The target is a bacterial protein containing an ABM domain, a small fold of helices laid against a beta sheet. The site spans a helical face, a strand near the C-terminus and the acidic loop leading into that strand.

Target sequence: MPENLTVIAHLRAKPGQETALRDALTALVEPTLREPGCIAYDLHVAVDEAGSFHFHEVWRGPDEHAANLQRPHLRAFLAQADDLLDGDIHVNLLRRLAPVT

The binder is an antibody Fv with a heavy chain (HC) and a light chain (LC), each numbered sequentially.

Starting design: VH: QVQLVQSGAEVKKPGASVKVSCRASGYLIMLALSSWVRQAPGQGLEWMGWIDALEGKTDYSQKLQGRVTMTTDTSTNTVYMELRTLQSDDTAVYYCARMPNGDNKYSPPFGRSVWGQGTTVTVSS VL: DVVMTQSPLSLPVTLGQPASISCRSSQSLLDSKGINYLNWFQQGPGQSPRRLIYKASNRSSGVPDRFSGSGSGTDFTLKISRVEAEDVGVYYCMQDFQSRLTFGGGTKVEIK

Predicted structure:
């Protein structure tokens, strides 16, 4: 059976950009959920830090995740990322070990 | 825990080719430019080229144009550099690096500079 | 391609004293927004390089404040306000104004 790809991404807002980043990331959710091979695309905010956001993503495979990075909505976000982000976009590519499907 | 991990040392004969891999973890290569820089023994840093995995674009140093090819595999988050027609003066440590540019047209400037550990390539007759 | 010229090539320094390294570019690195696309890198013995300064004067994260960059257009300077033993190594300027990046020839800093 093909393995799904799990992606954990962490984004931190510059001081004073917390709401702007939240709005920009929230706007990605619906378009991304409609993409081929997107199984989950959940946006979270840290309970103890208002400007610290996480995506938990599940993709049918790495090709579908790579295609997501080239979509117009994601490219539009990346074009403004320097104004919004404090530092790197931290990304981990993961294979789920449990539960076994 | 952003890092770049390169493939191991290589010994080659003149006229051969070498392909060095550079695997990124903690970030996506599609979100930054990847550069290759080499350093011959006792010499300075020499930029070889960059690759933009998002746009599928490259640019190479004038000196190496025609002998170097950079590619990516986004499914494994890995960048490759191949140098062909090796000569003894290609003996060097080869580094991959994420080197964010300024606010110009080549890459978004966010993120920190990150360098791989280096790969020693020795070309001897 | 843009030629980057560093001086001096070798810089013996005394611990605790200031040090200054020059970099000159063959063309202006200043864009229409007033940004200078000049970087400084440090390479300790046996180590990979690390970036100290970007956009001429901005310190990279984790770089001590004894390092500062200045200059504009074609003339740039890296200063170390108080040299420490860990500062030995080779320093390179690098321009990212053009698509084809170029490094300076390097300045070796050593304790005399």
């Amino acid at each position: 059976m093909p393995e799904n790809l799990t992606v954990i991404a962490h984004l931190r807002a510059k001081p004073g950009q917390e709401t702007a980043l939240r709005d920009a990331l929230t706007a990605l959710v619906e378009p991304t959920l409609r993409e081929p091979g997107c199984i989950a695309y959940d946006l979270h905010v840290a309970v103890d830090e208002a400007g610290s956001f996480h995506f938990h993503e599940v993709w049918r495979g790495p090709d579908e995740h790579a295609a997501n990075l080239q979509r117009p909505h994601l490219r539009a976000f990346l074009a403004q990322a320097d104004d919004l982000l404090d530092g790197d976009i931290h990304v981990n590519l993961l294979r789920r070990l449990a539960p076994v499907t | 825990q952003v890092q770049l991990v390169q493939s191991g040392a290589e010994v080659k004969k003149p006229g051969a080719s070498v392909k060095v891999s550079c695997r990124a973890s903690g970030y996506l290569i599609m979100l930054a430019l990847s550069s290759w820089v080499r350093q011959a023994p006792g010499q300075g840093l020499e930029w070889m080229g960059w690759i933009d995995a998002l746009e599928g674009k490259t640019d190479y140093s004038q000196k190496l144009q025609g002998r170097v090819t950079m590619t990516t595999d986004t499914s494994t988050n890995t960048v490759y550099m191949e140098l062909r027609t090796l000569q003894s003066d290609d003996t060097a440590v080869y580094y991959c690096a994420r080197m964010p540019n300024g606010d110009n047209k080549y890459s978004p400037p966010f993120g920190r500079s990150v360098w791989g550990q280096g790969t020693t390539v020795t070309v001897s007759s | 391609d843009v030629v980057m010229t560093q001086s001096p090539l070798s810089l013996p320094v005394t611990l605790g004293q200031p040090a200054s390294i020059s970099c000159r570019s063959s063309q202006s690195l200043l864009d229409s927004k007033g940004i200078n696309y000049l970087n400084w890198f440090q390479q300790g013995p046996g180590q990979s390089p690390r970036r100290l300064i970007y956009k001429a004067s901005n310190r990279s994260s984790g770089v001590p404040d004894r390092f500062s960059g200045s200059g504009s257009g074609t003339d740039f300077t890296l200063k170390i306000s108080r040299v420490e033993a860990e500062d030995v190594g080779v320093y390179y300027c690098m321009q990212d104004f053009q698509s084809r990046l170029t490094f300076g020839g390097g300045t070796k800093v050593e304790i005399k």

Every structure and outcome here is computed, with binding judged from predicted complexes rather than measured. Each mutant is built on, and compared with, the best design so far, called the incumbent.

## Mutant 1

Q: What does HC p.Tyr27Asp/p.Leu28Thr/p.Pro109Tyr/p.Phe110Tyr do in CDR-H1 and CDR-H3?

A: It comes out far behind in the prediction, with no reliable binding mode. In the starting design, HC Tyr27 hydrogen-bonds backbone to backbone with target Val91, and HC Leu28 nestles among target His65, Leu69, Val91 and Leu93. HC Pro109 rests on target Asp82, and HC Phe110 on target Ala81 and Ile89. Making these side chains more polar may weaken hydrophobic packing, though no single culprit stands out.

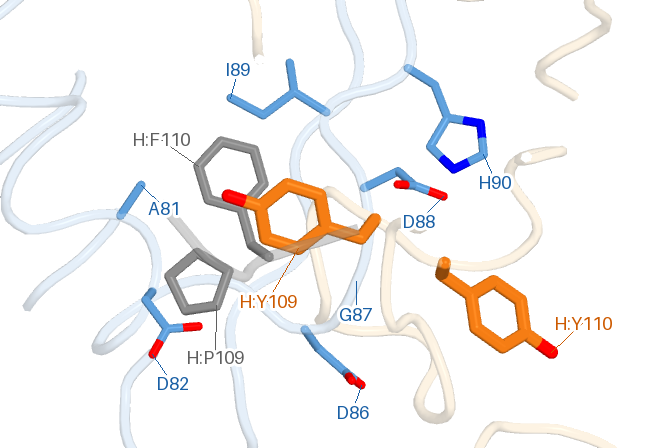
HC p.Pro109Tyr/p.Phe110Tyr near target Ala81, Asp82 and Ile89, with old side chains gray, new ones orange and target residues blue. Throughout, dashed lines are the polar contacts of just the one model drawn; the discussion ignores those that don't recur across predictions.

## Mutant 2

Q: How does HC p.Met30Leu/p.Gly111Ile fare?

A: Predicted affinity decreases. HC Met30 lies across target Ala66, Leu69 and Gln70, and the shorter, branched leucine no longer reaches Gln70. HC Ile111, like the glycine, only grazes target Asp88, adding bulk with no evident return.

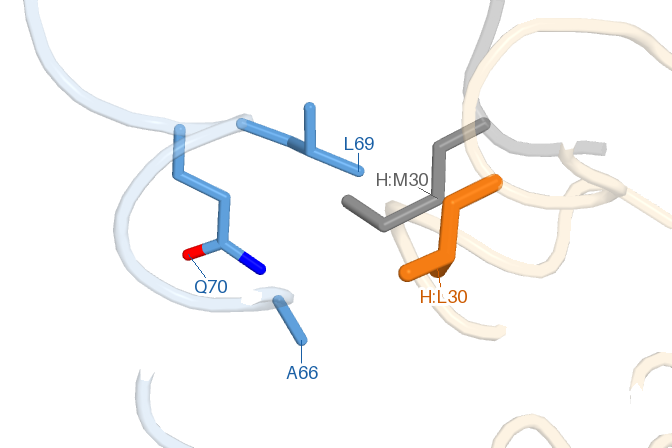
HC p.Met30Leu beside target Ala66, Leu69 and Gln70.

## Mutant 3

Q: What comes of HC p.Gly26Trp/p.Leu31Tyr, both in CDR-H1?

A: Predicted binding is much weaker, and the complex cannot be placed with confidence. HC Gly26 pairs its backbone with target Val91, while HC Leu31 contacts target Leu78 and Ile89. Large aromatic rings may crowd either spot.

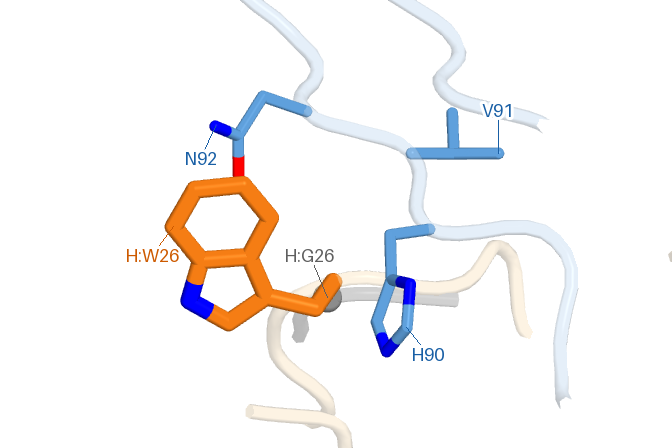
HC p.Gly26Trp beside target His90, Val91 and Asn92.

## Mutant 4

Q: And HC p.Met30Ala/p.Arg98Pro?

A: The pair is predicted to be very damaging, leaving no dependable pose. Alanine has little to offer the helix that HC Met30 covers. Proline cannot replace the salt bridge from HC Arg98 to target Asp88, and may also distort the base of CDR-H3.

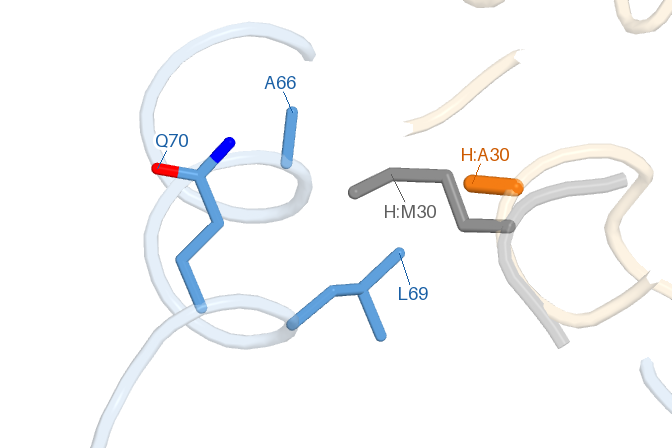
HC p.Met30Ala beside target Ala66, Leu69 and Gln70.

## Mutant 5

Q: What happens with HC p.Leu28Met/p.Asp103Thr?

A: This is expected to be a far weaker binder, and its placement is uncertain. HC Asp103 has no stable target contact, so suspicion falls on HC Leu28. Methionine is also hydrophobic but may fit less well between target Leu69 and Leu93. An indirect effect on CDR-H3 remains possible.

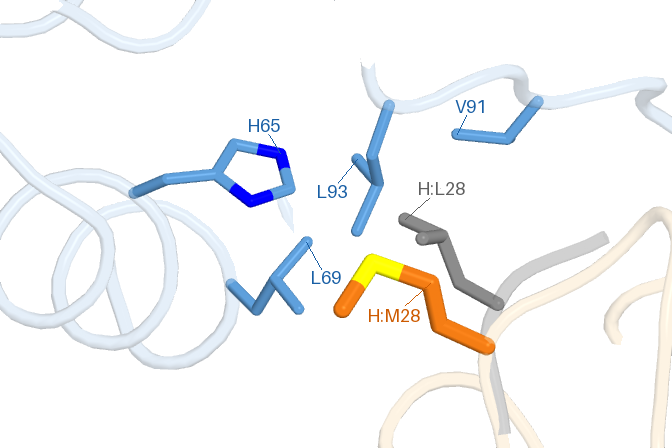
HC p.Leu28Met among target His65, Leu69, Val91 and Leu93.

## Mutant 6

Q: Where does HC p.Leu28Val/p.Glu55Trp land?

A: Far behind in the prediction, without a convincing complex. Valine may be too short to fill the patch HC Leu28 occupies. In CDR-H2, tryptophan removes the charge that lets HC Glu55 form a salt bridge with target Arg75.

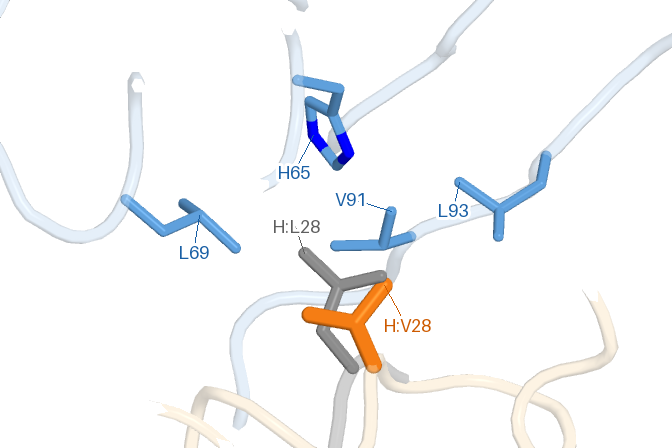
HC p.Leu28Val among target His65, Leu69, Val91 and Leu93.

## Mutant 7

Q: What is the effect of HC p.Leu31Ile/p.Gly111Met?

A: Predicted affinity decreases sharply, and no trustworthy pose emerges. Isoleucine branches closer to the backbone, which may spoil the fit of HC Leu31 against target Leu78 and Ile89. Methionine at HC 111 also brings a hydrophobic chain toward the acidic loop.

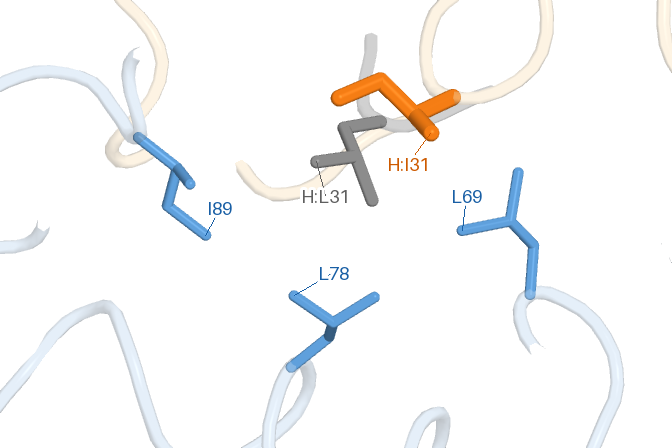
HC p.Leu31Ile near target Leu69, Leu78 and Ile89.

## Mutant 8

Q: How about HC p.Leu54Ile/p.Pro109Leu?

A: Predicted binding is weaker, with the docking left in doubt. HC Leu54 leans on target Gln70, and HC Pro109 on target Asp82. The mutations change the shape of both contacts without adding a polar group to suit these polar partners.

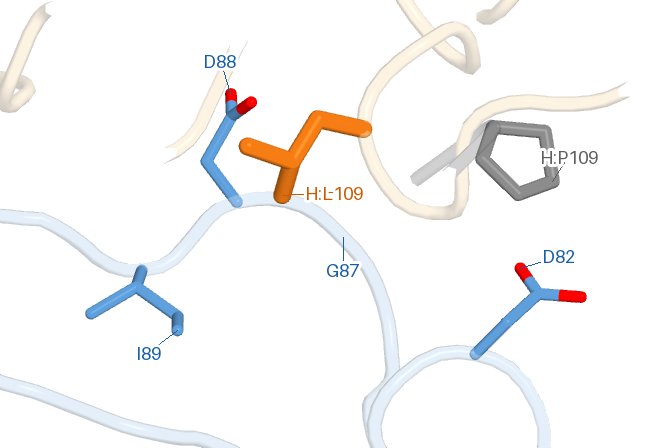
HC p.Pro109Leu near target Asp82, Gly87, Asp88 and Ile89.

## Mutant 9

Q: What does HC p.Ser107His/p.Gly111Arg do in CDR-H3?

A: It comes out ahead in the prediction and becomes the incumbent. The contacts do not explain why: HC 107 stays clear of the target, HC Arg111 merely brushes target Asp88 as glycine did, and HC Leu54 loses target Gln70. Plausibly, a positive charge suits the acidic loop better than the hydrophobic residues tried earlier.

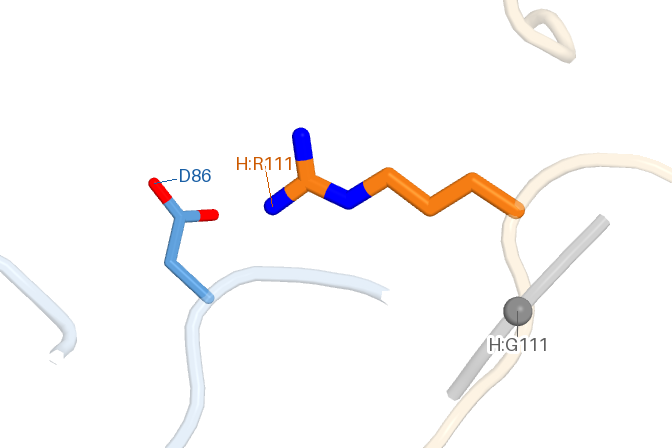
HC p.Gly111Arg near target Asp86.

## Mutant 10

Q: How does HC p.Tyr27Arg/p.Leu31Trp/p.Ala53Pro/p.Phe110Leu compare?

A: It is expected to be a much weaker binder, and no pose is credible. In the incumbent, HC Tyr27 bonds to the backbone of target Val91, HC Leu31 meets target Leu78, and HC Phe110 sits against target Asp88. HC Ala53 makes no lasting contact. Tryptophan could crowd the helix or proline could bend CDR-H2, but the effects cannot be separated.

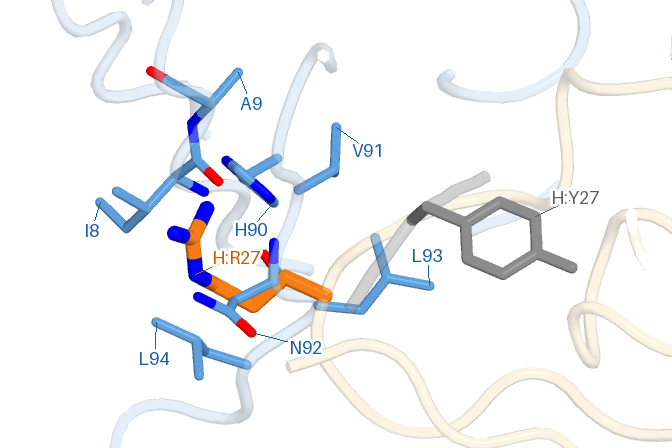
HC p.Tyr27Arg near target His90, Val91, Asn92 and Leu93.

## Mutant 11

Q: What follows from HC p.His107Arg/p.Pro109Glu?

A: Predicted affinity increases greatly, making this the incumbent. Where proline simply rested on target Asp82, HC Glu109 makes a backbone hydrogen bond to it, despite their like charges. HC 107 still has no steady partner.

HC Arg112 gains a backbone hydrogen bond to target Asp88. In this design HC Arg111 makes one too, along with a salt bridge to target Asp86. The mutations may together let CDR-H3 settle against the acidic loop.

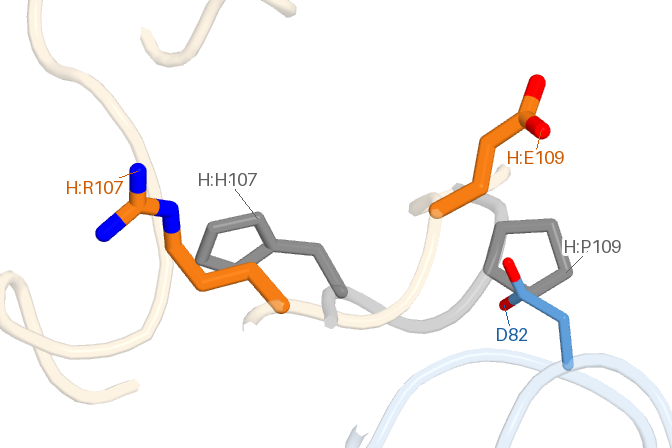
HC p.His107Arg/p.Pro109Glu with target Asp82.

## Mutant 12

Q: What about HC p.Met30Gln/p.Asn104Ser/p.Phe110Asn with LC p.Ser60Asp?

A: The set is predicted to be damaging. The more polar HC Gln30 keeps target Leu69 but loses Ala66, and HC 110 shifts its faint contact from target Asp88 to Gly87. HC 104 and LC 60 remain off the interface. HC Tyr106 picks up target Leu78, but HC Glu109 loses its hydrogen bond and HC Arg111 both its salt bridge and hydrogen bond, suggesting that CDR-H3 has moved.

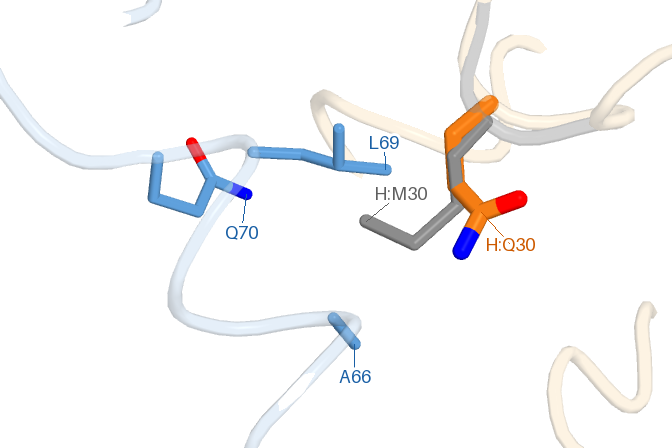
HC p.Met30Gln beside target Ala66, Leu69 and Gln70.

## Mutant 13

Q: What does HC p.Arg98His/p.Phe110Lys/p.Arg111His/p.Arg112Lys yield?

A: Predicted binding is far weaker, with no well-defined complex. HC Phe110 only skims target Asp88, but all the replaced arginines bond to the acidic loop. Histidine is shorter and mostly neutral, so it probably cannot sustain the salt bridges from HC 98 to target Asp88 and HC 111 to target Asp86. The added lysines do not make up the difference.

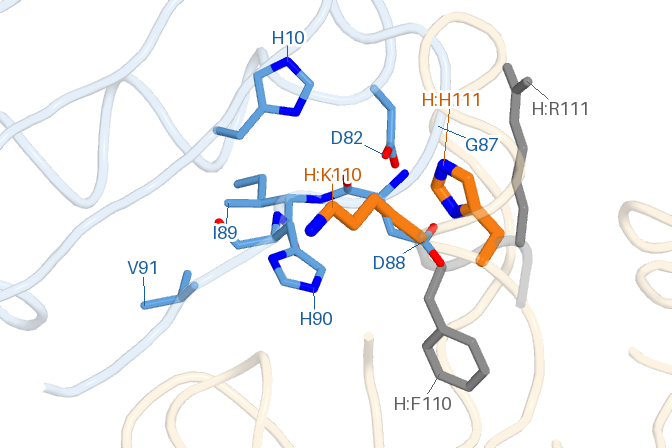
HC p.Phe110Lys/p.Arg111His near target Asp82, Gly87, Asp88 and Ile89.

## Mutant 14

Q: How does HC p.Asn104Ser/p.Arg107His turn out?

A: It falls far behind in the prediction. Neither position holds the target before or after, yet HC Arg111 loses its bonds to target Asp86 and Asp88, and framework HC Asn77 leaves target Leu93. Mutant 12 also carries Ser104 and loses the same Arg111 bonds, hinting that HC Asn104 supports the loop's shape.

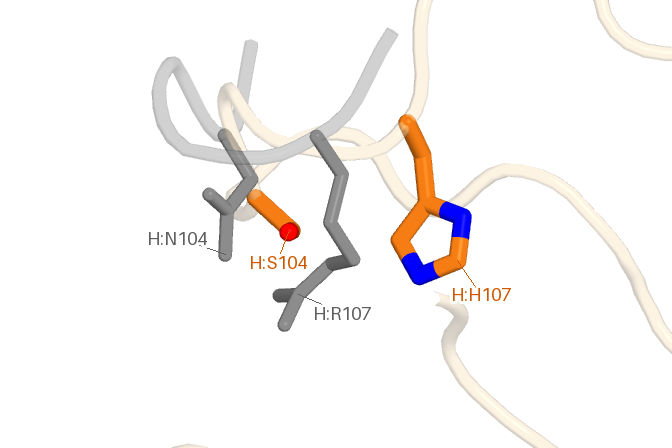
HC p.Asn104Ser/p.Arg107His, with no target residue close enough to draw.

## Mutant 15

Q: What results from HC p.Asp103Pro/p.Arg107His with LC p.Asp96Asn/p.Leu101Phe?

A: The combination is predicted to be advantageous and takes over as incumbent. HC His107, previously out of contact as arginine, lightly touches target Asp82, and HC Arg111 adds packing against target Asp86. HC 103 and the two CDR-L3 positions stay off the target. Proline may stiffen CDR-H3, and removing two aspartates may ease repulsion from the acidic site. His107 is evidently acceptable here, which adds to the suspicion on Ser104.

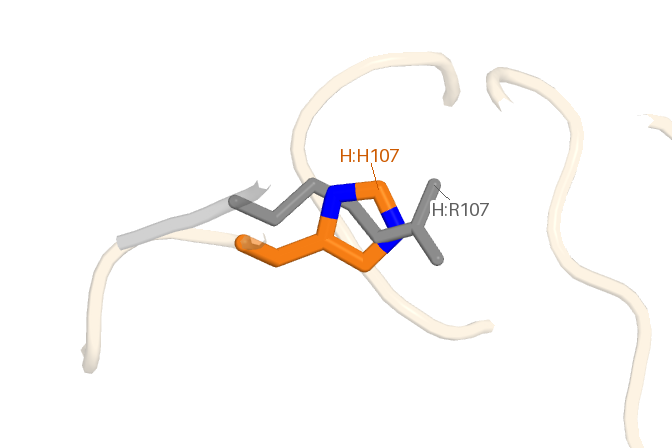
HC p.Arg107His, with no target residue close enough to draw.

## What the target wants

Mutant 15 is the best design overall, far ahead of the start in predicted binding and with a confidently modelled interface. It carries HC p.Asp103Pro/p.Ser107His/p.Pro109Glu/p.Gly111Arg and LC p.Asp96Asn/p.Leu101Phe.

Final design: VH: QVQLVQSGAEVKKPGASVKVSCRASGYLIMLALSSWVRQAPGQGLEWMGWIDALEGKTDYSQKLQGRVTMTTDTSTNTVYMELRTLQSDDTAVYYCARMPNGPNKYHPEFRRSVWGQGTTVTVSS VL: DVVMTQSPLSLPVTLGQPASISCRSSQSLLDSKGINYLNWFQQGPGQSPRRLIYKASNRSSGVPDRFSGSGSGTDFTLKISRVEAEDVGVYYCMQNFQSRFTFGGGTKVEIK

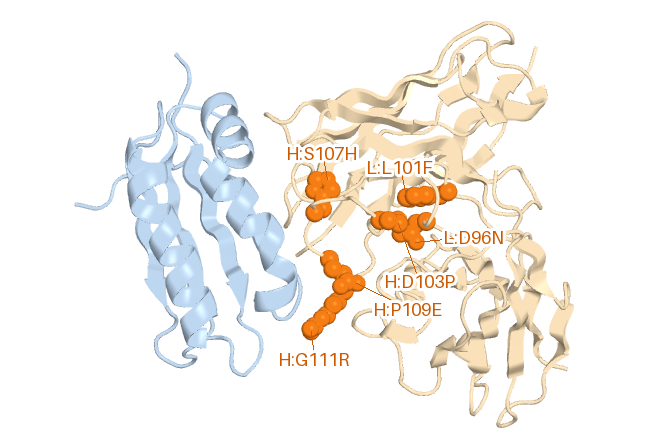
The final complex, with the target pale blue, the binder pale orange and side chains that differ from the start as orange spheres.

The predictions favor an intact CDR-H1, with HC Gly26 and Tyr27 pairing with the backbone of target Val91. Hydrophobic HC Leu28, Met30 and Leu31 cover the surface around target Leu69, Leu78 and Leu93, with help from HC Leu54 and Pro108.

For the charged parts of the site, they favor HC Glu55 opposite target Arg75, and arginines at HC 98, 111 and 112 along target Asp86 and Asp88. HC Glu109 is accommodated beside target Asp82, probably for its backbone bond rather than its charge.

They disfavor reshaping the CDR-H1 side chains, even conservatively, placing hydrophobic residues or histidine at HC 111, and replacing HC Asn104 with serine. Since every mutant combines mutations, each of these preferences is an inference.